# Mutating a minibinder against an Hsp90 ATPase activator homologue domain

The target is the Activator of Hsp90 ATPase homologue 1/2-like C-terminal domain-containing protein from Rhodobacterales.

Target sequence: MTAPIATFRLTRTIAAPQDRLWHLLTDAKSREIWGAPSDDAVLVLETTDLREGGHERHRCGPADNPEFTVDTHWYHIDTPTRACFTETITAGGQRFGVSLVTYVLAPDGPSTNLTVDVAVASMTGEDMQDDFQSGWTSGLDRLDRLIRSGELA

Starting binder: GEKERRKKLRKKLKKNKKKFEKGRKEAEKALKEEYGEDADLTASEIFKAMPRDAQMALFRILILERALAN

In silico complex, binder last:
Amino acid sequence: MTAPIATFRLTRTIAAPQDRLWHLLTDAKSREIWGAPSDDAVLVLETTDLREGGHERHRCGPADNPEFTVDTHWYHIDTPTRACFTETITAGGQRFGVSLVTYVLAPDGPSTNLTVDVAVASMTGEDMQDDFQSGWTSGLDRLDRLIRSGELA
Amino acid sequence: GEKERRKKLRKKLKKNKKKFEKGRKEAEKALKEEYGEDADLTASEIFKAMPRDAQMALFRILILERALAN
């Protein structure tokens, strides 16, 4: 079974200075806040090593039983402008998908232009573009909302 | 528009909840047949025994619930 490859790009103008947005995007603990897949779910940091060649792991899912594992491997880090990492989703002991993700940040006055490029490979035999794109869209929308509301001061 | 988009998301959510619950019940039944009707089964044990499409349905449920909350 050949897993399909899909790509998508998300762009946002975020009302935060570039260094602030960089921290929120790359800090593994900060990801617990904006990256959880729903209000009734959690993203729980287990290990982090934010450097080129570093590995991070979060558990993800319903708060009482986060059964998904998210493994991040950093390939490129050019603080505070550009990063490239892979993200692997595992559930029930089996991989569901792997993505290659690039962040690019550029200043726009008091705000920052964010571009997120994703290439995703499905391990389920199904096209997972909509699943990954919806997840990233919702996560970035939450990050934007929390910044605008001041909840992530 | 937005009303039609949210209606489609709710329909997908209902479909995935149905698939997840079916898989959960099947896994629970299979585990009880193996270990006994009174087995003390954890949610983790049941999830790991679920068919892959039901596990995927949970993944999709979480994403859809967030999209509707936004």
């Amino acid at each position: 079974m050949t897993a399909p490859i899909a790509t998508f790009r998300l762009t946002r103008t975020i009302a935060a200075p570039q260094d602030r947005l960089w921290h929120l995007l790359t800090d593994a603990k900060s990801r617990e806040i904006w990256g959880a897949p729903s209000d009734d779910a959690v993203l729980v940091l287990e290990t982090t090593d934010l450097r080129e060649g570093g590995h991070e792991r979060h558990r993800c899912g319903p708060a009482d039983n986060p059964e998904f594992t998210v493994d991040t491997h950093w390939y490129h880090i050019d603080t505070p402008t550009r990063a490239c990492f892979t993200e692997t989703i595992t559930a029930g002991g089996q991989r569901f998908g792997v993505s290659l993700v690039t962040y690019v940040l550029a200043p726009d006055g008091p705000s920052t232009n964010l571009t997120v490029d994703v290439a995703v490979a499905s391990m389920t035999g199904e096209d997972m573009q909509d699943d990954f794109q919806s997840g990233w869209t919702s996560g970035l929308d939450r990050l934007d909302r929390l910044i605008r509301s001041g909840e992530l001061a | 528009g937005e009303k039609e988009r949210r209606k489609k998301l709710r329909k997908k959510l209902k479909k995935n909840k149905k698939k997840f619950e079916k898989g959960r019940k099947e896994a629970e039944k299979a585990l009880k047949e193996e270990y006994g009707e009174d087995a003390d089964l954890t949610a983790s044990e049941i999830f790991k025994a679920m068919p892959r499409d039901a596990q995927m349905a949970l993944f999709r449920i979480l994403i859809l619930e967030r999209a509707l909350a936004n």

All structures and binding outcomes here are computed predictions, not measurements.

## A43V

What does A43V do in the binder's second helix? It ranks level with the starting design, which remains the baseline. Valine touches target N65 just as alanine does, so its extra carbons find no new partner.

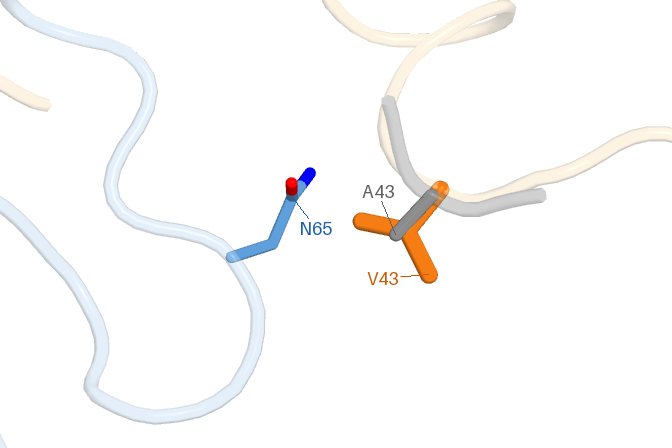
A43V beside target N65, with the old side chain gray, the new one orange and target residues blue. The close-ups each come from a single predicted structure, whose polar contacts are dashed; some don't hold up in repeat predictions, and the text doesn't count them.

## F59W+I63P

How does the third helix take F59W+I63P? The pair ranks lower, and the binder cannot be placed reliably. In the baseline, F59 meets target F68 and I89, while I63 meets target D131, S134 and G135. Proline disrupts helices and is the likelier culprit, but this round cannot separate the mutations.

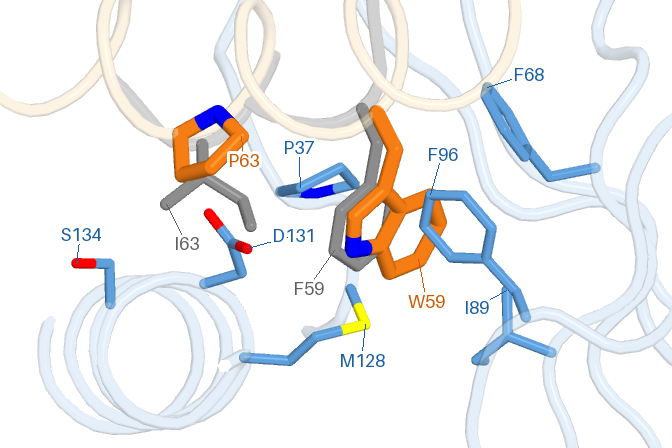
F59W+I63P with target P37, F68, I89 and D131.

## M56W

What about M56W, in the same helix? Predicted binding is stronger, and this becomes the baseline. Methionine touches target F96, T124 and M128. Tryptophan gives up T124 but adds I89, F132 and D131, to which it hydrogen-bonds. Its broad ring probably fills this hydrophobic patch better while offering an NH to the acid alongside.

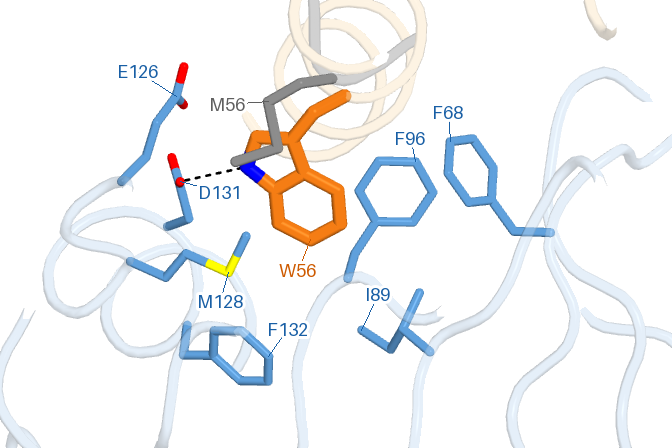
M56W among target I89, F96, M128, D131 and F132.

## R52D+A67E

What happens when R52D+A67E adds acids near both ends of that helix? The design ranks far lower, with no dependable binding position. In the baseline, R52 touches target Q94 and hydrogen-bonds to the R95 backbone, while A67 only grazes target S138. Added negative charge may suit this partly acidic surface poorly, though neither mutation can be blamed individually.

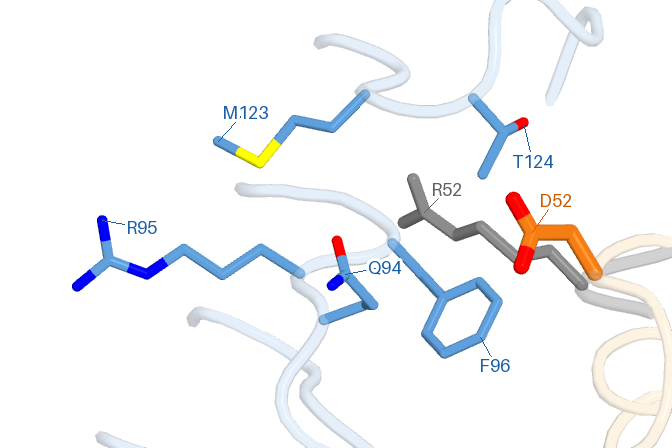
R52D, overlaid on the baseline's pose, near target Q94, R95 and F96.

## R66M

Does R66M change anything? The ranking hardly moves, so the baseline stays. Arginine hydrogen-bonds to target S138 and the backbones of G35, A36 and G135. Methionine loses those bonds but still rests against P37 and S138, suggesting that a long neutral side chain can suffice.

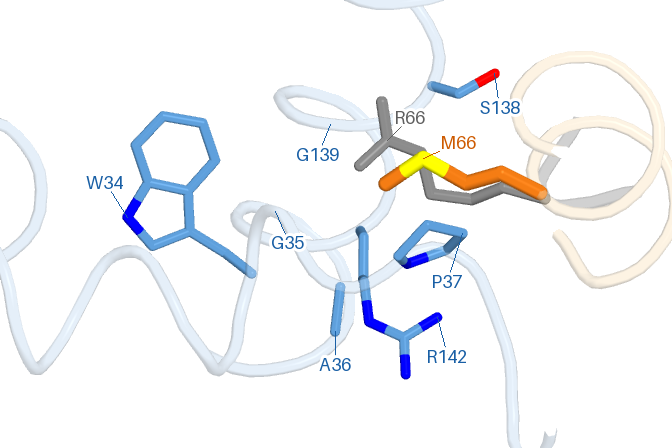
R66M near target G35, A36, P37 and S138.

## F47W

How does F47W fare in the second helix? Predicted binding is weaker, and phenylalanine stays. Both rings lie against target E67, F68 and A91. The contacts do not explain the loss, although the larger ring may fit less comfortably.

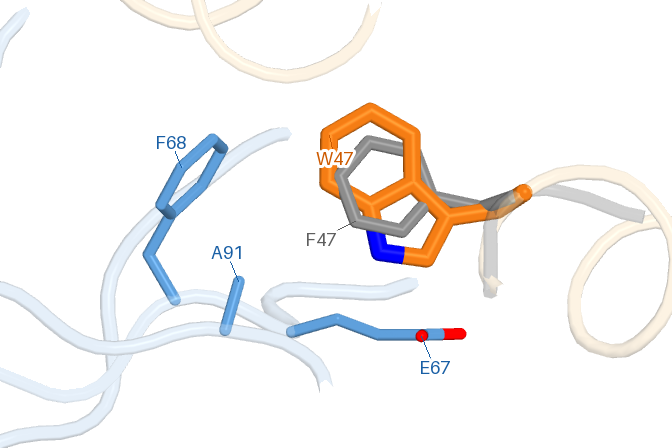
F47W against target E67, F68 and A91.

## E65Y

What comes of E65Y, trading an acid for a ring? It ranks about the same and is not kept. Either residue only brushes target S38, so this edge position seems to contribute little.

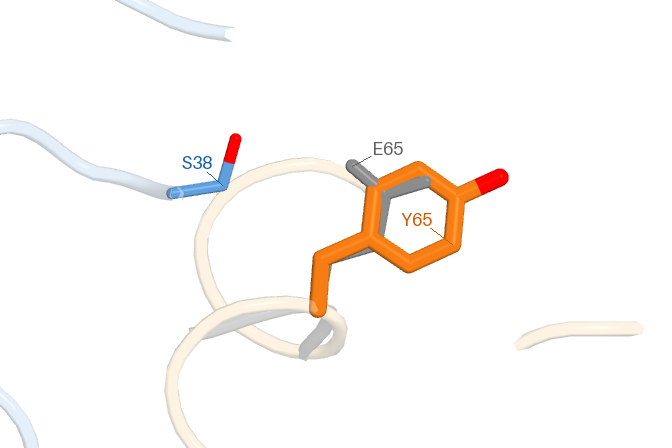
E65Y beside target S38.

## R52A

And if R52A trims the arginine to a methyl group? Predicted binding is essentially unchanged, and the baseline stands. Alanine still touches target Q94 but loses the hydrogen bond to the R95 backbone. Losing arginine alone therefore seems unlikely to explain the result of R52D+A67E.

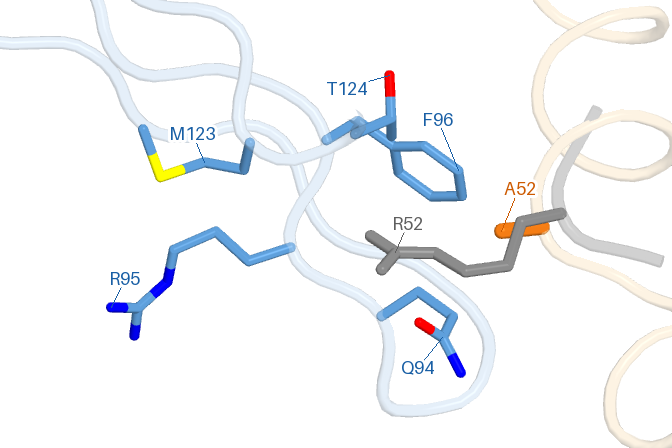
R52A near target Q94, R95 and F96.

## S44H+R52S

Where does S44H+R52S, spanning both helices, land? It ranks far lower, and its placement on the target becomes uncertain. Baseline S44 hydrogen-bonds to target E67, and R52 sits by target Q94 and R95. Since position 52 tolerates alanine, the bulkier histidine at 44 is the likelier cause, though it is not tested alone.

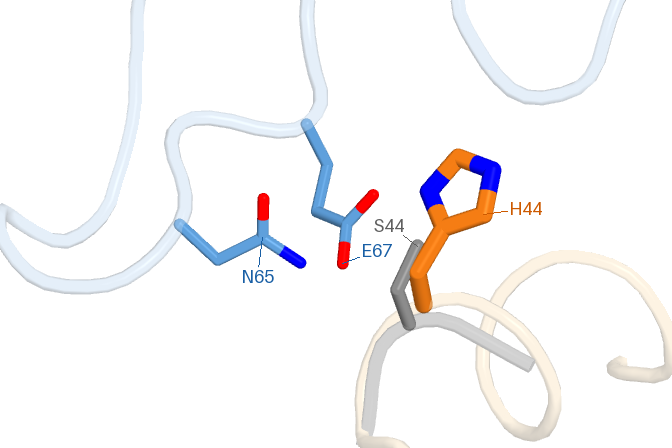
S44H, overlaid on the baseline's pose, near target N65 and E67.

## F59W

What does F59W do by itself? It ranks higher and joins M56W in the baseline. Tryptophan retains phenylalanine's contacts with target F68 and I89 and extends to C60 and V70, apparently covering more of the hydrophobic strand surface. This points further to proline as the trouble in F59W+I63P, although that round also lacked W56.

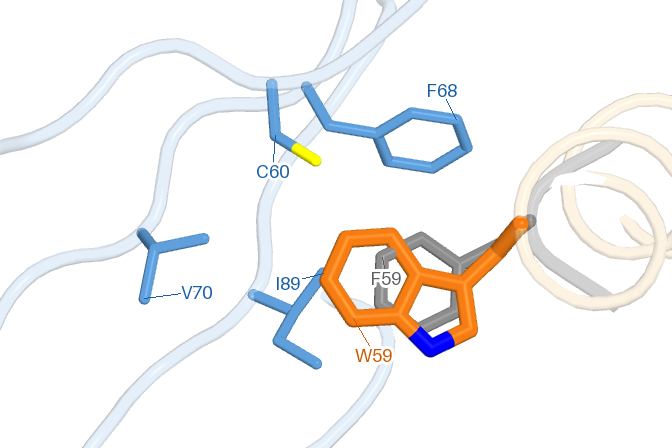
F59W among target C60, F68, V70 and I89.

## L58Y

Next door, what is the effect of L58Y? Predicted binding weakens, so leucine remains. Tyrosine touches the same target residues, P62 and F68, while binder S44 loses its hydrogen bond to target E67 and W56 loses contact with target F68. The ring may shift its neighbors without gaining anything itself.

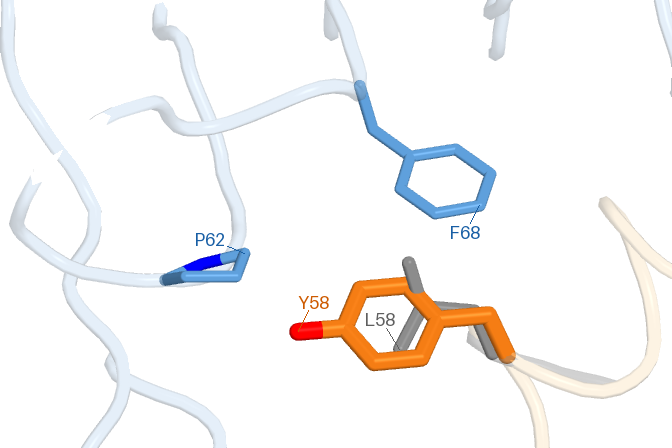
L58Y against target P62 and F68.

## Q55L

How does Q55L, from polar to hydrophobic, compare? It ranks alongside the baseline and is set aside. Leucine keeps glutamine's contact with target F96 and adds A91. Meanwhile, binder W56 leaves target F68 and R52 loses a hydrogen bond to the target M123 backbone, so gains and losses may cancel.

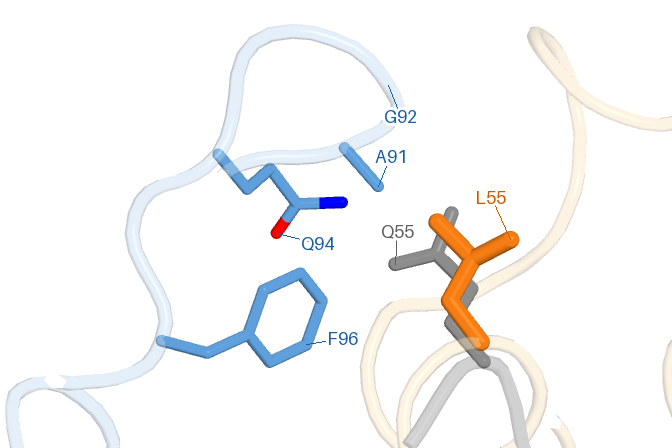
Q55L near target A91 and F96.

## Q55F

And Q55F at the same position? Predicted binding is far weaker, and glutamine stays. Phenylalanine reaches target A91 and G92 as well as F96, but binder W56 now loses both target F68 and I89. The rigid ring plausibly pushes that tryptophan out of place, so new local contacts can come at a high price.

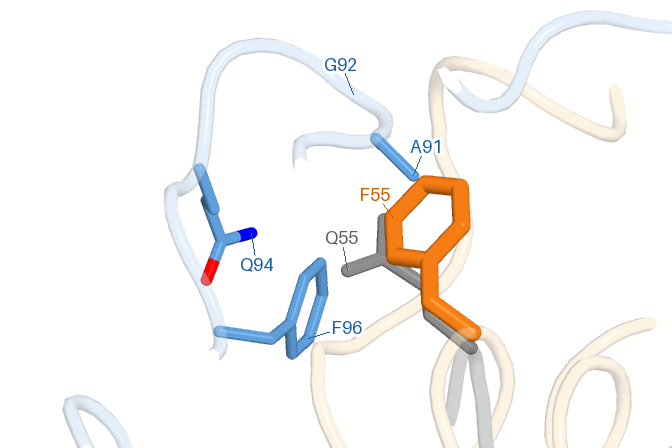
Q55F near target A91, G92 and F96.

## R52K+L62I

What follows from the conservative pair R52K+L62I? The ranking is about even, and neither is kept. Lysine stays against target Q94 but loses arginine's hydrogen bonds to it and to the M123 backbone. Isoleucine adds target A41 to leucine's P37 and G61. Binder S44 also loses its bond to target E67, which suggests that bond is dispensable.

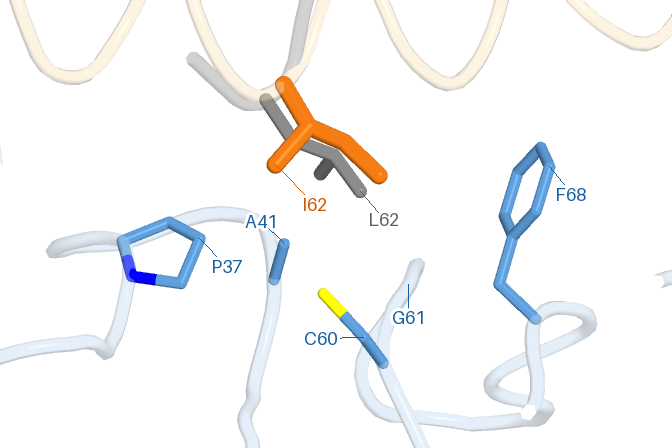
L62I among target P37, A41 and G61.

## L62M+I63M

How do adjacent methionines, L62M+I63M, perform? Predicted binding is stronger, and both enter the baseline. M62 keeps target P37 and G61 and adds A41 and F68, while M63 keeps target G135 and trades S134 for P37. Binder K48 also meets target G92. Flexible, unbranched side chains may follow this surface better, but the credit belongs to the pair.

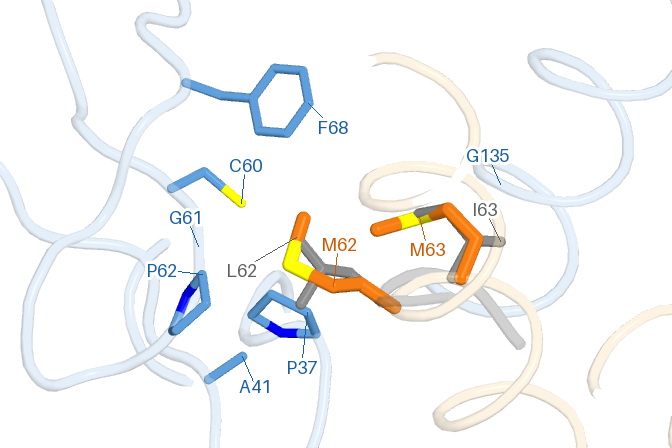
L62M+I63M around target P37, A41, G61, F68 and G135.

## R66E

What does the charge reversal R66E bring? It ranks far lower and is dropped. Arginine's hydrogen bonds to target G35, A36, G135 and S138 disappear. Glutamate forms a salt bridge with target R142 and bonds to the D39 backbone, but sits near D39's negative charge. Binder W59, M62 and N70 lose contacts too. Since methionine is tolerated here on an earlier baseline, repulsion and the accompanying shift probably matter more than arginine's lost bonds.

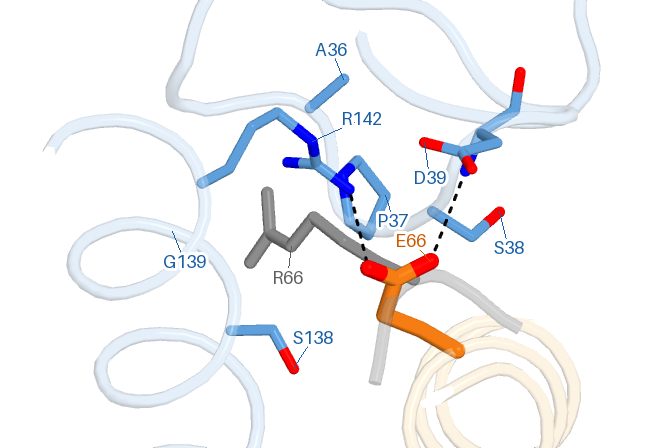
R66E near target P37, S38, D39 and R142.

## N70M

What does N70M do at the binder's C-terminus? Predicted binding is weaker, so asparagine is retained. Methionine still touches target D141 and R142 but loses the hydrogen bonds to R145 and the S138 backbone. This charged patch appears to prefer a polar partner.

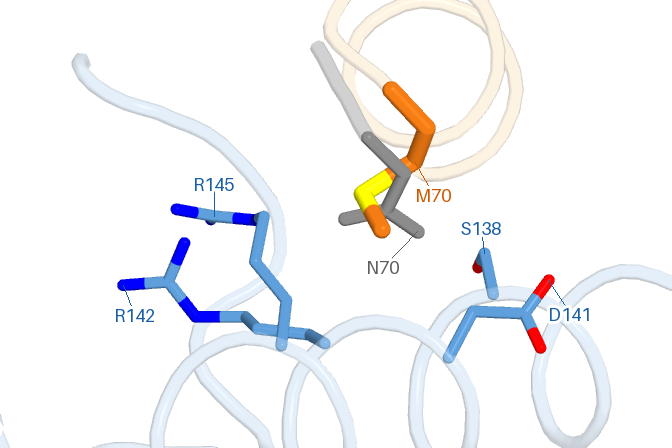
N70M near target S138, D141, R142 and R145.

## The resulting design and what the target favors

The best design carries M56W+F59W+L62M+I63M. It ranks far higher than the start, and its interface is predicted with confidence.

Final binder: GEKERRKKLRKKLKKNKKKFEKGRKEAEKALKEEYGEDADLTASEIFKAMPRDAQWALWRIMMLERALAN

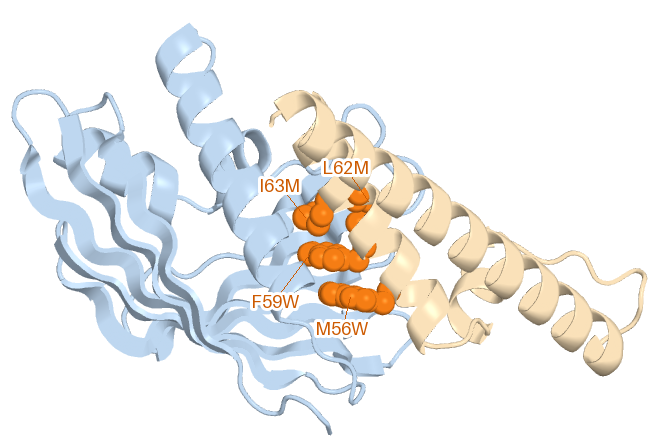
The whole final complex, with the target pale blue, the binder pale orange and side chains that differ from the start as orange spheres.

The predictions favor a hydrophobic core on the binder's third helix. Tryptophan suits position 56, against target I89, F96, M128 and F132 with a hydrogen bond to D131, and position 59, against target C60, F68, V70 and I89. Methionines at 62 and 63 together suit the surface around target P37.

Around that core, the predictions favor phenylalanine at 47, leucine at 58, glutamine or leucine at 55, and a hydrogen-bonding asparagine at 70. Position 66 accepts arginine or methionine. Binder R60 forms salt bridges with target E126 and D131, but is never varied. Positions 43 and 65 tolerate the mutations tried, and 52 tolerates alanine.

The predictions disfavor tryptophan at 47, aromatic rings at 55 and 58, glutamate at 66 and methionine at 70. Proline at 63, histidine at 44 and the acidic pair at 52 and 67 are also suspect, on evidence from combined mutations only. Extra bulk appears to pay where it reaches uncovered hydrophobic surface and leaves its neighbors in place.